Substitutions in a nanobody against a bacterial thioredoxin-like fold domain-containing protein

Target sequence: MKILVMGPGCPKCEQAEKTVRDAVAEAGIAADIEKVKDFQEIAKYGVFSTPAVVIDGEVKVVGKAPSKKDVLGWLK

Starting nanobody, numbered sequentially along the chain: QVQLQESGGGLVQPGSSLRLSCAASGFTDDDDPMHWVRQAPGKGPEWVSIIEDDGDYTNYATSVKGRFSISRDNPSKTLYLQMNSLRPEDSAVYYCARPDPENRKRQKTPLDMGYRGQGTQVTVSS

A model of the two together, with the target as the first chain:
């Protein structure tokens, strides 16, 4: 499972990364979590607002930090 | 009422410089990033540049990196694009754009990004 947390380092982007890492740890799954800061790469996903979360190539949220409940639901 | 208005376009020769401006009105905060997007005749829209709300982060499409510079002045609510070493392939309508925080999905094109102005034409021709 590949998870991208997108954002150039704003406070909500940092919150989103922490929430994703906490949810992955709670779910006990193996996931590769990568932070994407370069907006040239972010824009290729059709994302123009951050934070954003992408799981296995599917955009899950744009423009807000997700809740841990949301992330756990995406991890199944 | 939110409005974005671009200005500063024109007809110039290759190698020239232009500075585009984008006047924002009706926004109650400065928290959103601002973007430049362009569309050449008969082509799809192209994302050009971003600047974050505080100006600490900027980035550019590969096609303009090193030639274009984005800036903003938050007190005057104005976004700028300094375009140097212009080429004929830079000819396009240029739009400033701002995400809509209530539109929380992947956008199909950069021109679908929440808010944008009506555009300013830049033509680079000898």
């Amino acid at each position: 499972m590949k998870i991208l947390v997108m954002g150039p380092g704003c406070p909500k982007c940092e919150q989103a990364e922490k929430t994703v890492r906490d949810a992955v740890a709670e779910a006990g799954i193996a996931a590769d979590i990568e932070k994407v800061k370069d907006f040239q790469e972010i824009a290729k996903y059709g994302v123009f607002s951050t934070p954003a979360v992408v799981i296995d190539g599917e955009v899950k949220v744009v423009g807000k930090a997700p809740s841990k409940k949301d992330v756990l639901g995406w991890l199944k | 009422q939110v409005q974005l208005q671009e200005s500063g376009g024109g007809l110039v020769q290759p190698g020239s410089s232009l500075r585009l401006s984008c006047a924002a009105s009706g926004f109650t905060d400065d928290d959103d990033p601002m973007h430049w997007v362009r569309q050449a005749p008969g082509k799809g829209p192209e994302w050009v540049s971003i600047i974050e709300d505080d100006g600490d982060y900027t980035n550019y499409a590969t096609s303009v990196k090193g030639r274009f510079s984005i800036s903003r002045d938050n007190p005057s609510k104005t976004l700028y694009l300094q375009m140097n070493s212009l080429r004929p392939e830079d000819s396009a309508v240029y739009y400033c754009a701002r995400p809509d925080p209530e539109n929380r999905k992947r956008q199909k094109t950069p021109l679908d990004m929440g808010y944008r102005g009506q555009g300013t034409q830049v033509t680079v021709s000898s």

All structures and outcomes here are computed predictions, and no binding has been measured.

1. Against the starting design, I to W at position 50 with M to Q at position 113 likely loses on binding. Originally, I50 in CDR2 rests on target F39 and M113 in CDR3 on target F48. The mutant cannot be placed reliably, so contacts cannot show which substitution is responsible.

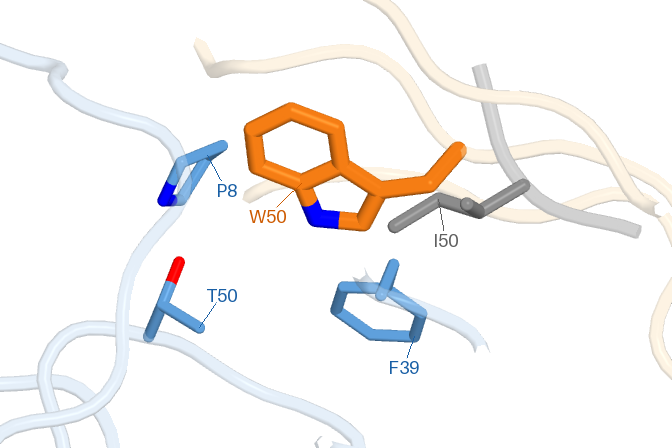
I to W at position 50, with the old side chain gray, the new one orange and target P8, F39 and T50 blue. Each close-up shows one of several predicted models, with close polar atoms joined by dashes; the discussion ignores those that don't recur across predictions.

2. Swapping T to L at position 109 is predicted to leave a much weaker binder. This CDR3 threonine only grazes target F48, and the mutant has no dependable pose, so the size of the loss goes unexplained.

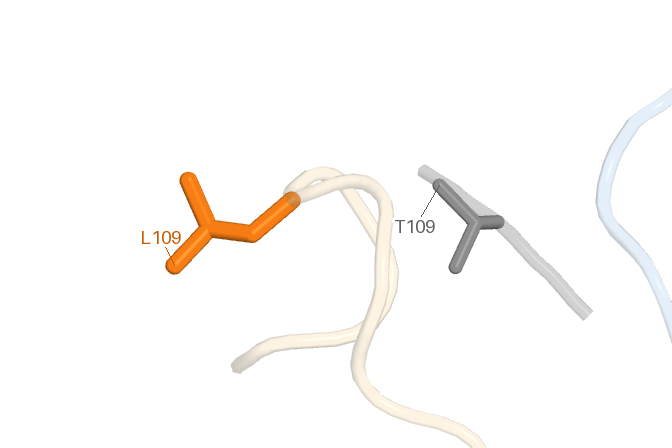
T to L at position 109, overlaid on the earlier pose.

3. On this prediction, E to M at position 52 would make binding stronger. The CDR2 glutamate hardly reaches target P8 and T50, whereas methionine settles against P8, plausibly because a nonpolar chain suits the proline ring. This mutant becomes the best design so far.

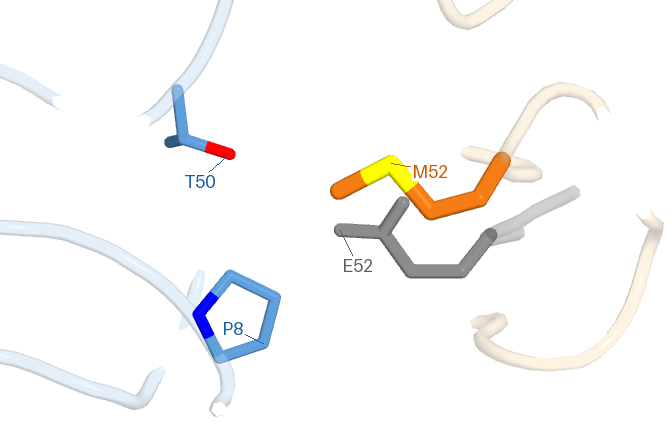
E to M at position 52, beside target P8 and T50.

4. Against the best design so far, H to F at position 35 with P to G at position 110 likely loses heavily. H35 in CDR1 touches target F39 and F48 and hydrogen-bonds to the F48 backbone, while P110 in CDR3 leans on F48. Phenylalanine cannot make that bond and glycine lacks proline's ring. Either could matter, but the mutant's placement is too uncertain to tell.

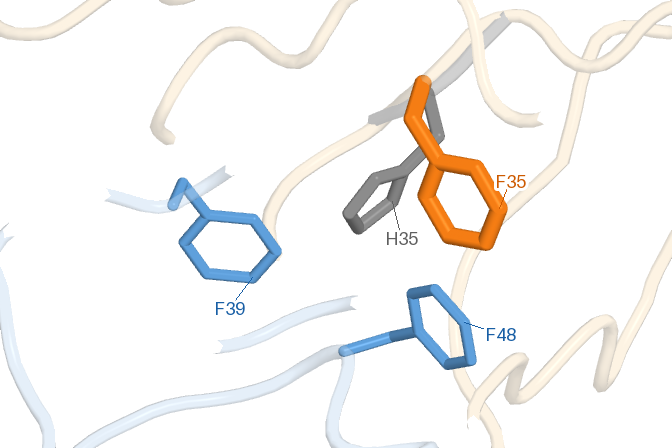
H to F at position 35, overlaid on the earlier pose near target F39 and F48.

5. Swapping M to S at position 52 and R to P at position 104 is expected to leave an about equally good binder. Serine gives up target P8, while position 104 in CDR3 shifts from target V62 and G63 to K60, V61 and V62. Binder Y57 loses its bond to the target F39 backbone, and binder R106 leaves target V59. Gains and losses may cancel, and neither substitution is kept.

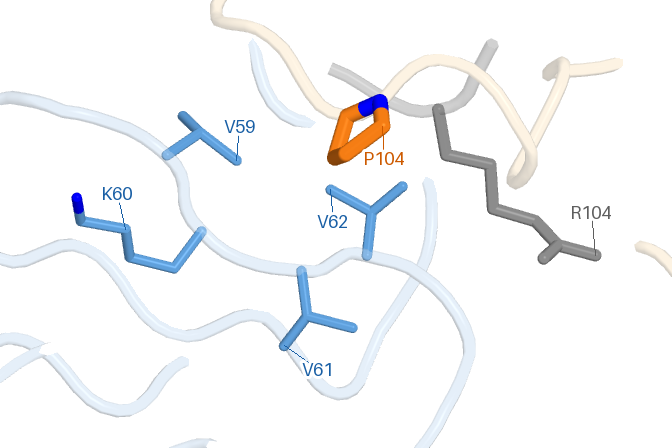
R to P at position 104 near target V59, K60, V61 and V62, with the old binder overlaid on the new pose.

6. As modelled, Y to V at position 57 would make binding little different. In CDR2, valine still touches target P8 but gives up tyrosine's packing on target F39 and its bond to that backbone. Binder N59 takes over both roles while releasing target D38, which may compensate. Y57 stays.

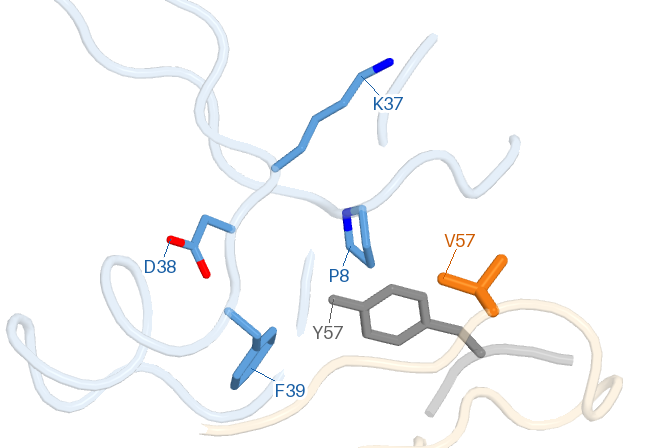
Y to V at position 57, beside target P8, K37, D38 and F39.

7. Compared with the best design so far, M to W at position 113 likely loses on binding. Tryptophan still meets target F48, but binder P99 and Q107 no longer do, and the binder T62 backbone loses its bond to target Q40. The larger ring may crowd its neighbours off F48.

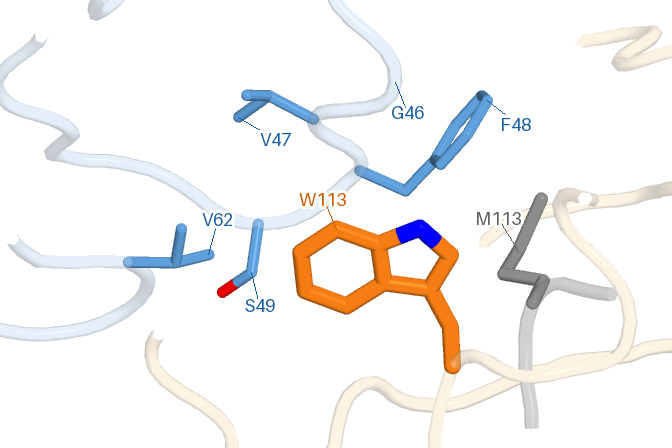
M to W at position 113, near target V47, F48 and S49.

8. Swapping Q to T at position 107 is predicted to give a stronger binder. This CDR3 position keeps its backbone-to-backbone hydrogen bond with target G46 but stops touching target F48, and the binder T62 backbone releases target Q40. These losses do not explain the gain. T107 is carried forward alongside M52.

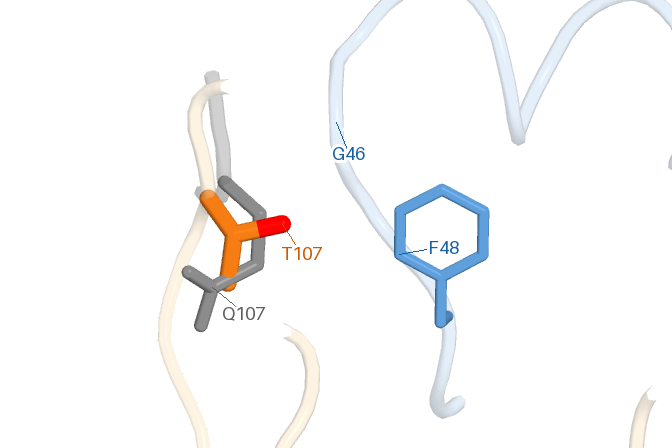
Q to T at position 107, beside target G46 and F48.

9. On this prediction, I to V at position 50 with R to D at position 106 would strengthen binding. Valine still rests on target F39. In CDR3, aspartate stays against target V59 but drops arginine's contact with G46 and its bond to the Y45 backbone. Binder Y57 gains a hydrogen bond to the target K37 backbone, which may help. Neither substitution can be credited alone, and both are kept.

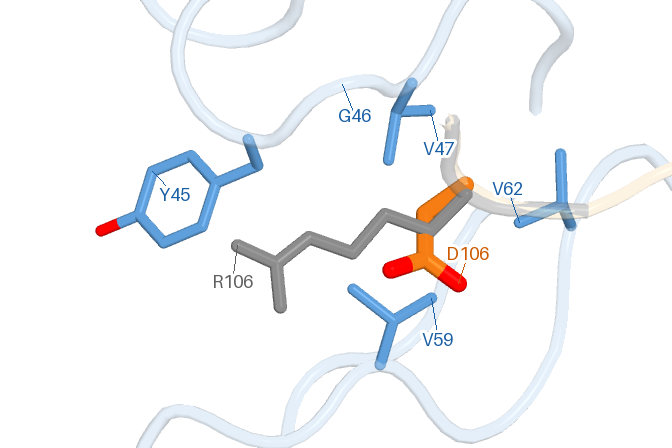
R to D at position 106, near target Y45, G46 and V59.

10. Against the best design so far, R to K at position 104 with D to R at position 106 likely loses by a wide margin. R104 lies on target V62 and G63, whereas lysine sits near target K64, where like charges may repel. Binder D32 also loses its bond to target S49. R106 keeps target V59 and bonds to the target Y45 and G57 backbones, but the added contacts apparently cannot compensate.

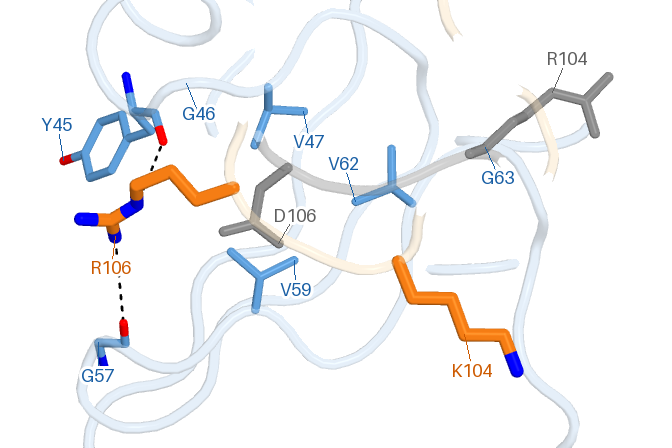
R to K at position 104 and D to R at position 106, near target Y45, G57, V59, V62 and G63.

11. Swapping P to E at position 33 is expected to leave a far weaker binder. Like proline, this CDR1 glutamate touches target S49, and it adds hydrogen bonds to target S49 and T50, while binder D32 loses its own to S49. Burying a charge or loosening the loop may cost more than the new bonds return.

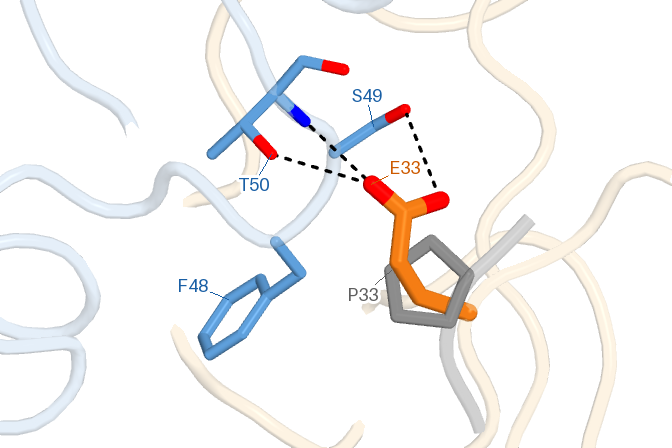
P to E at position 33, beside target F48, S49 and T50.

12. As computed, R to K at position 104 with K to Y at position 105 would make binding much weaker. Beforehand, R104 lies against target V62 and G63, and K105 only brushes target G46 and V62. No trustworthy pose emerges afterwards. K104 also appears in mutant 10, making it a suspect, though neither mutant isolates it.

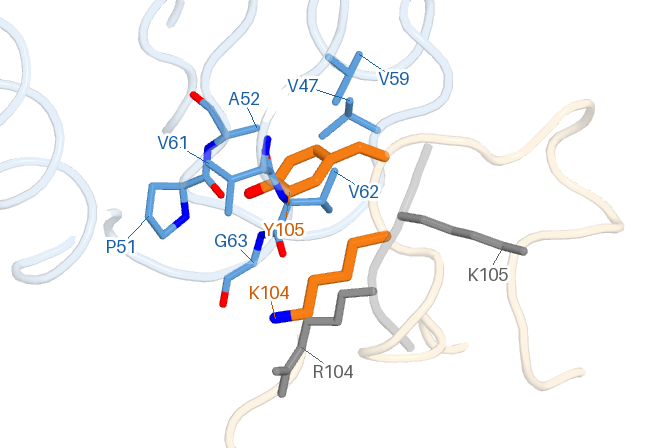
R to K at position 104 and K to Y at position 105, overlaid on the earlier pose near target V59, V62 and G63.

13. Set against the best design so far, V to Y at position 50 with M to L at position 52 likely loses badly. V50 covers target F39 and M52 target P8, but their replacements cannot be located with confidence. Together with mutant 1, this suggests that position 50 lacks room for an aromatic ring, although both mutants carry a second substitution.

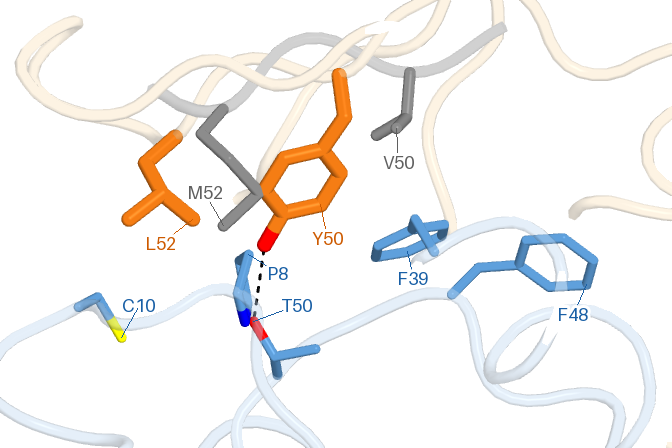
V to Y at position 50 and M to L at position 52, near target P8, F39 and F48.

14. Swapping T to L at position 107 is predicted to leave a much weaker binder. Leucine reaches target F48, but the backbone bond to target G46 disappears and binder D106 leaves target V59. The binder's backbone bond to target Q40 also moves from Y60 to T62. Anchoring CDR3 at G46, as both glutamine and threonine do, seems to matter more than extra nonpolar contact.

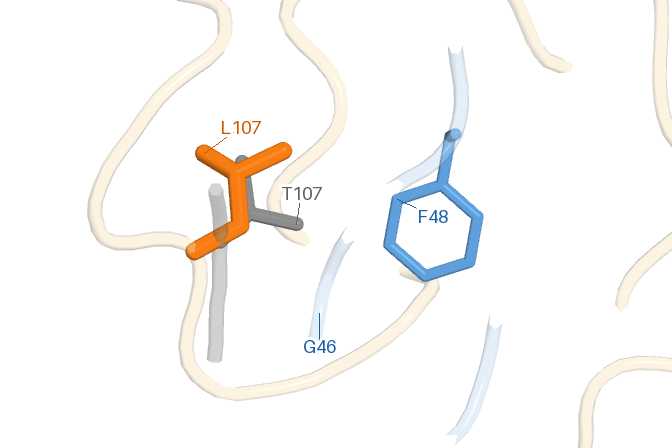
T to L at position 107, beside target G46 and F48.

15. On this prediction, D to W at position 106 with M to F at position 113 would weaken binding sharply. D106 sits against target V59 and M113 against target F48, while the mutant has no reliable placement. Crowding by an aromatic ring at 113 would fit mutant 7, but W106 could equally be responsible.

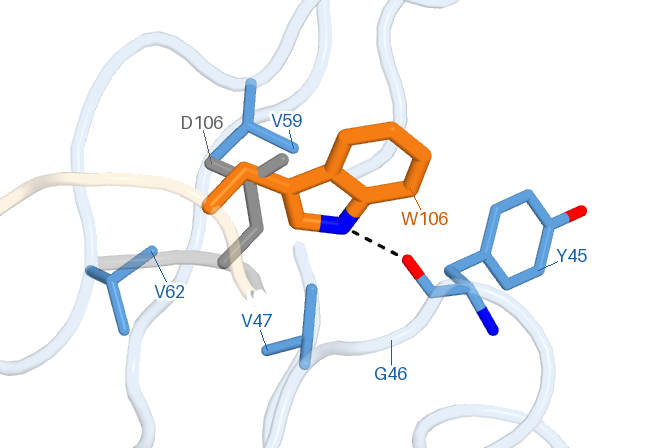
D to W at position 106, near target Y45, G46 and V59.

16. Against the best design so far, N to H at position 59 likely loses on binding. This CDR2 position trades a hydrogen bond to target D38 for packing on D38 and F39. Binder Y57 loses its bond to the F39 backbone, and the backbone bond to target Q40 passes from binder Y60 to T62. The ring appears to disturb a polar network that asparagine fits.

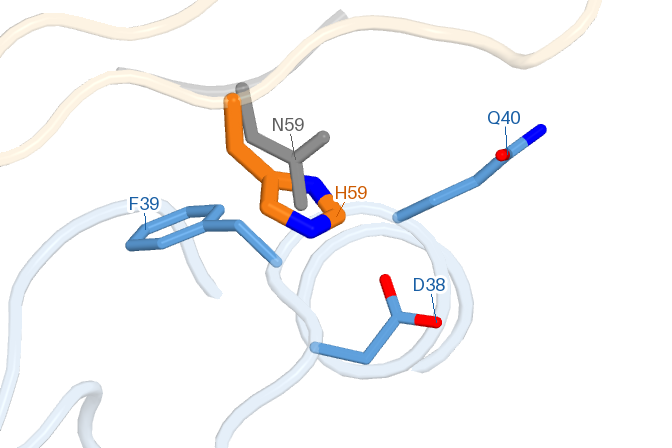
N to H at position 59, beside target D38, F39 and Q40.

The best design overall carries I to V at position 50, E to M at position 52, R to D at position 106 and Q to T at position 107. It is predicted to bind far better than the start, with moderate confidence in the modelled interface.

Final sequence: QVQLQESGGGLVQPGSSLRLSCAASGFTDDDDPMHWVRQAPGKGPEWVSVIMDDGDYTNYATSVKGRFSISRDNPSKTLYLQMNSLRPEDSAVYYCARPDPENRKDTKTPLDMGYRGQGTQVTVSS

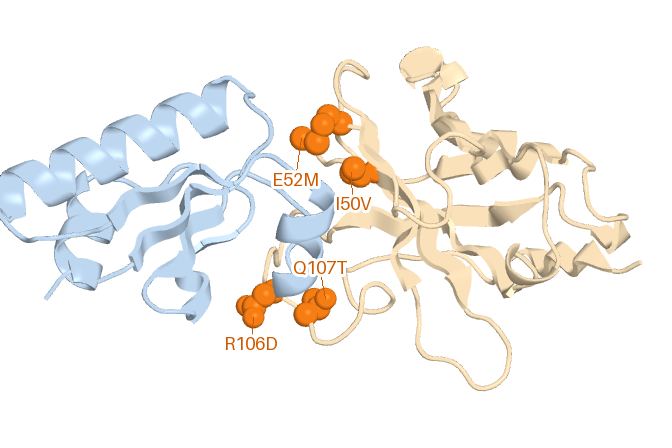
The final complex, with the target pale blue, the binder pale orange and the substituted side chains as orange spheres.

The predictions favor a binder that surrounds target F39 and F48 without crowding them. Binder H35 and framework W47 touch both, V50 and Y57 cover F39, and P99, P110 and M113 gather around F48. They also favor methionine over glutamate at 52 beside target P8, proline at 33 against target S49, asparagine at 59 for target D38, and threonine at 107 with its backbone bonded to target G46. V50 and D106 are supported only as a pair, while valine at 57, or S52 together with P104, appears tolerated.

The predictions disfavor glutamate at 33, histidine at 59, leucine at 107 or 109, and tryptophan at 113. Aromatic rings at 50 and lysine in place of R104 also look risky, though only paired substitutions point to them. Against this target, added bulk or extra hydrogen bonds are not expected to help when they displace the contacts holding the loops in position.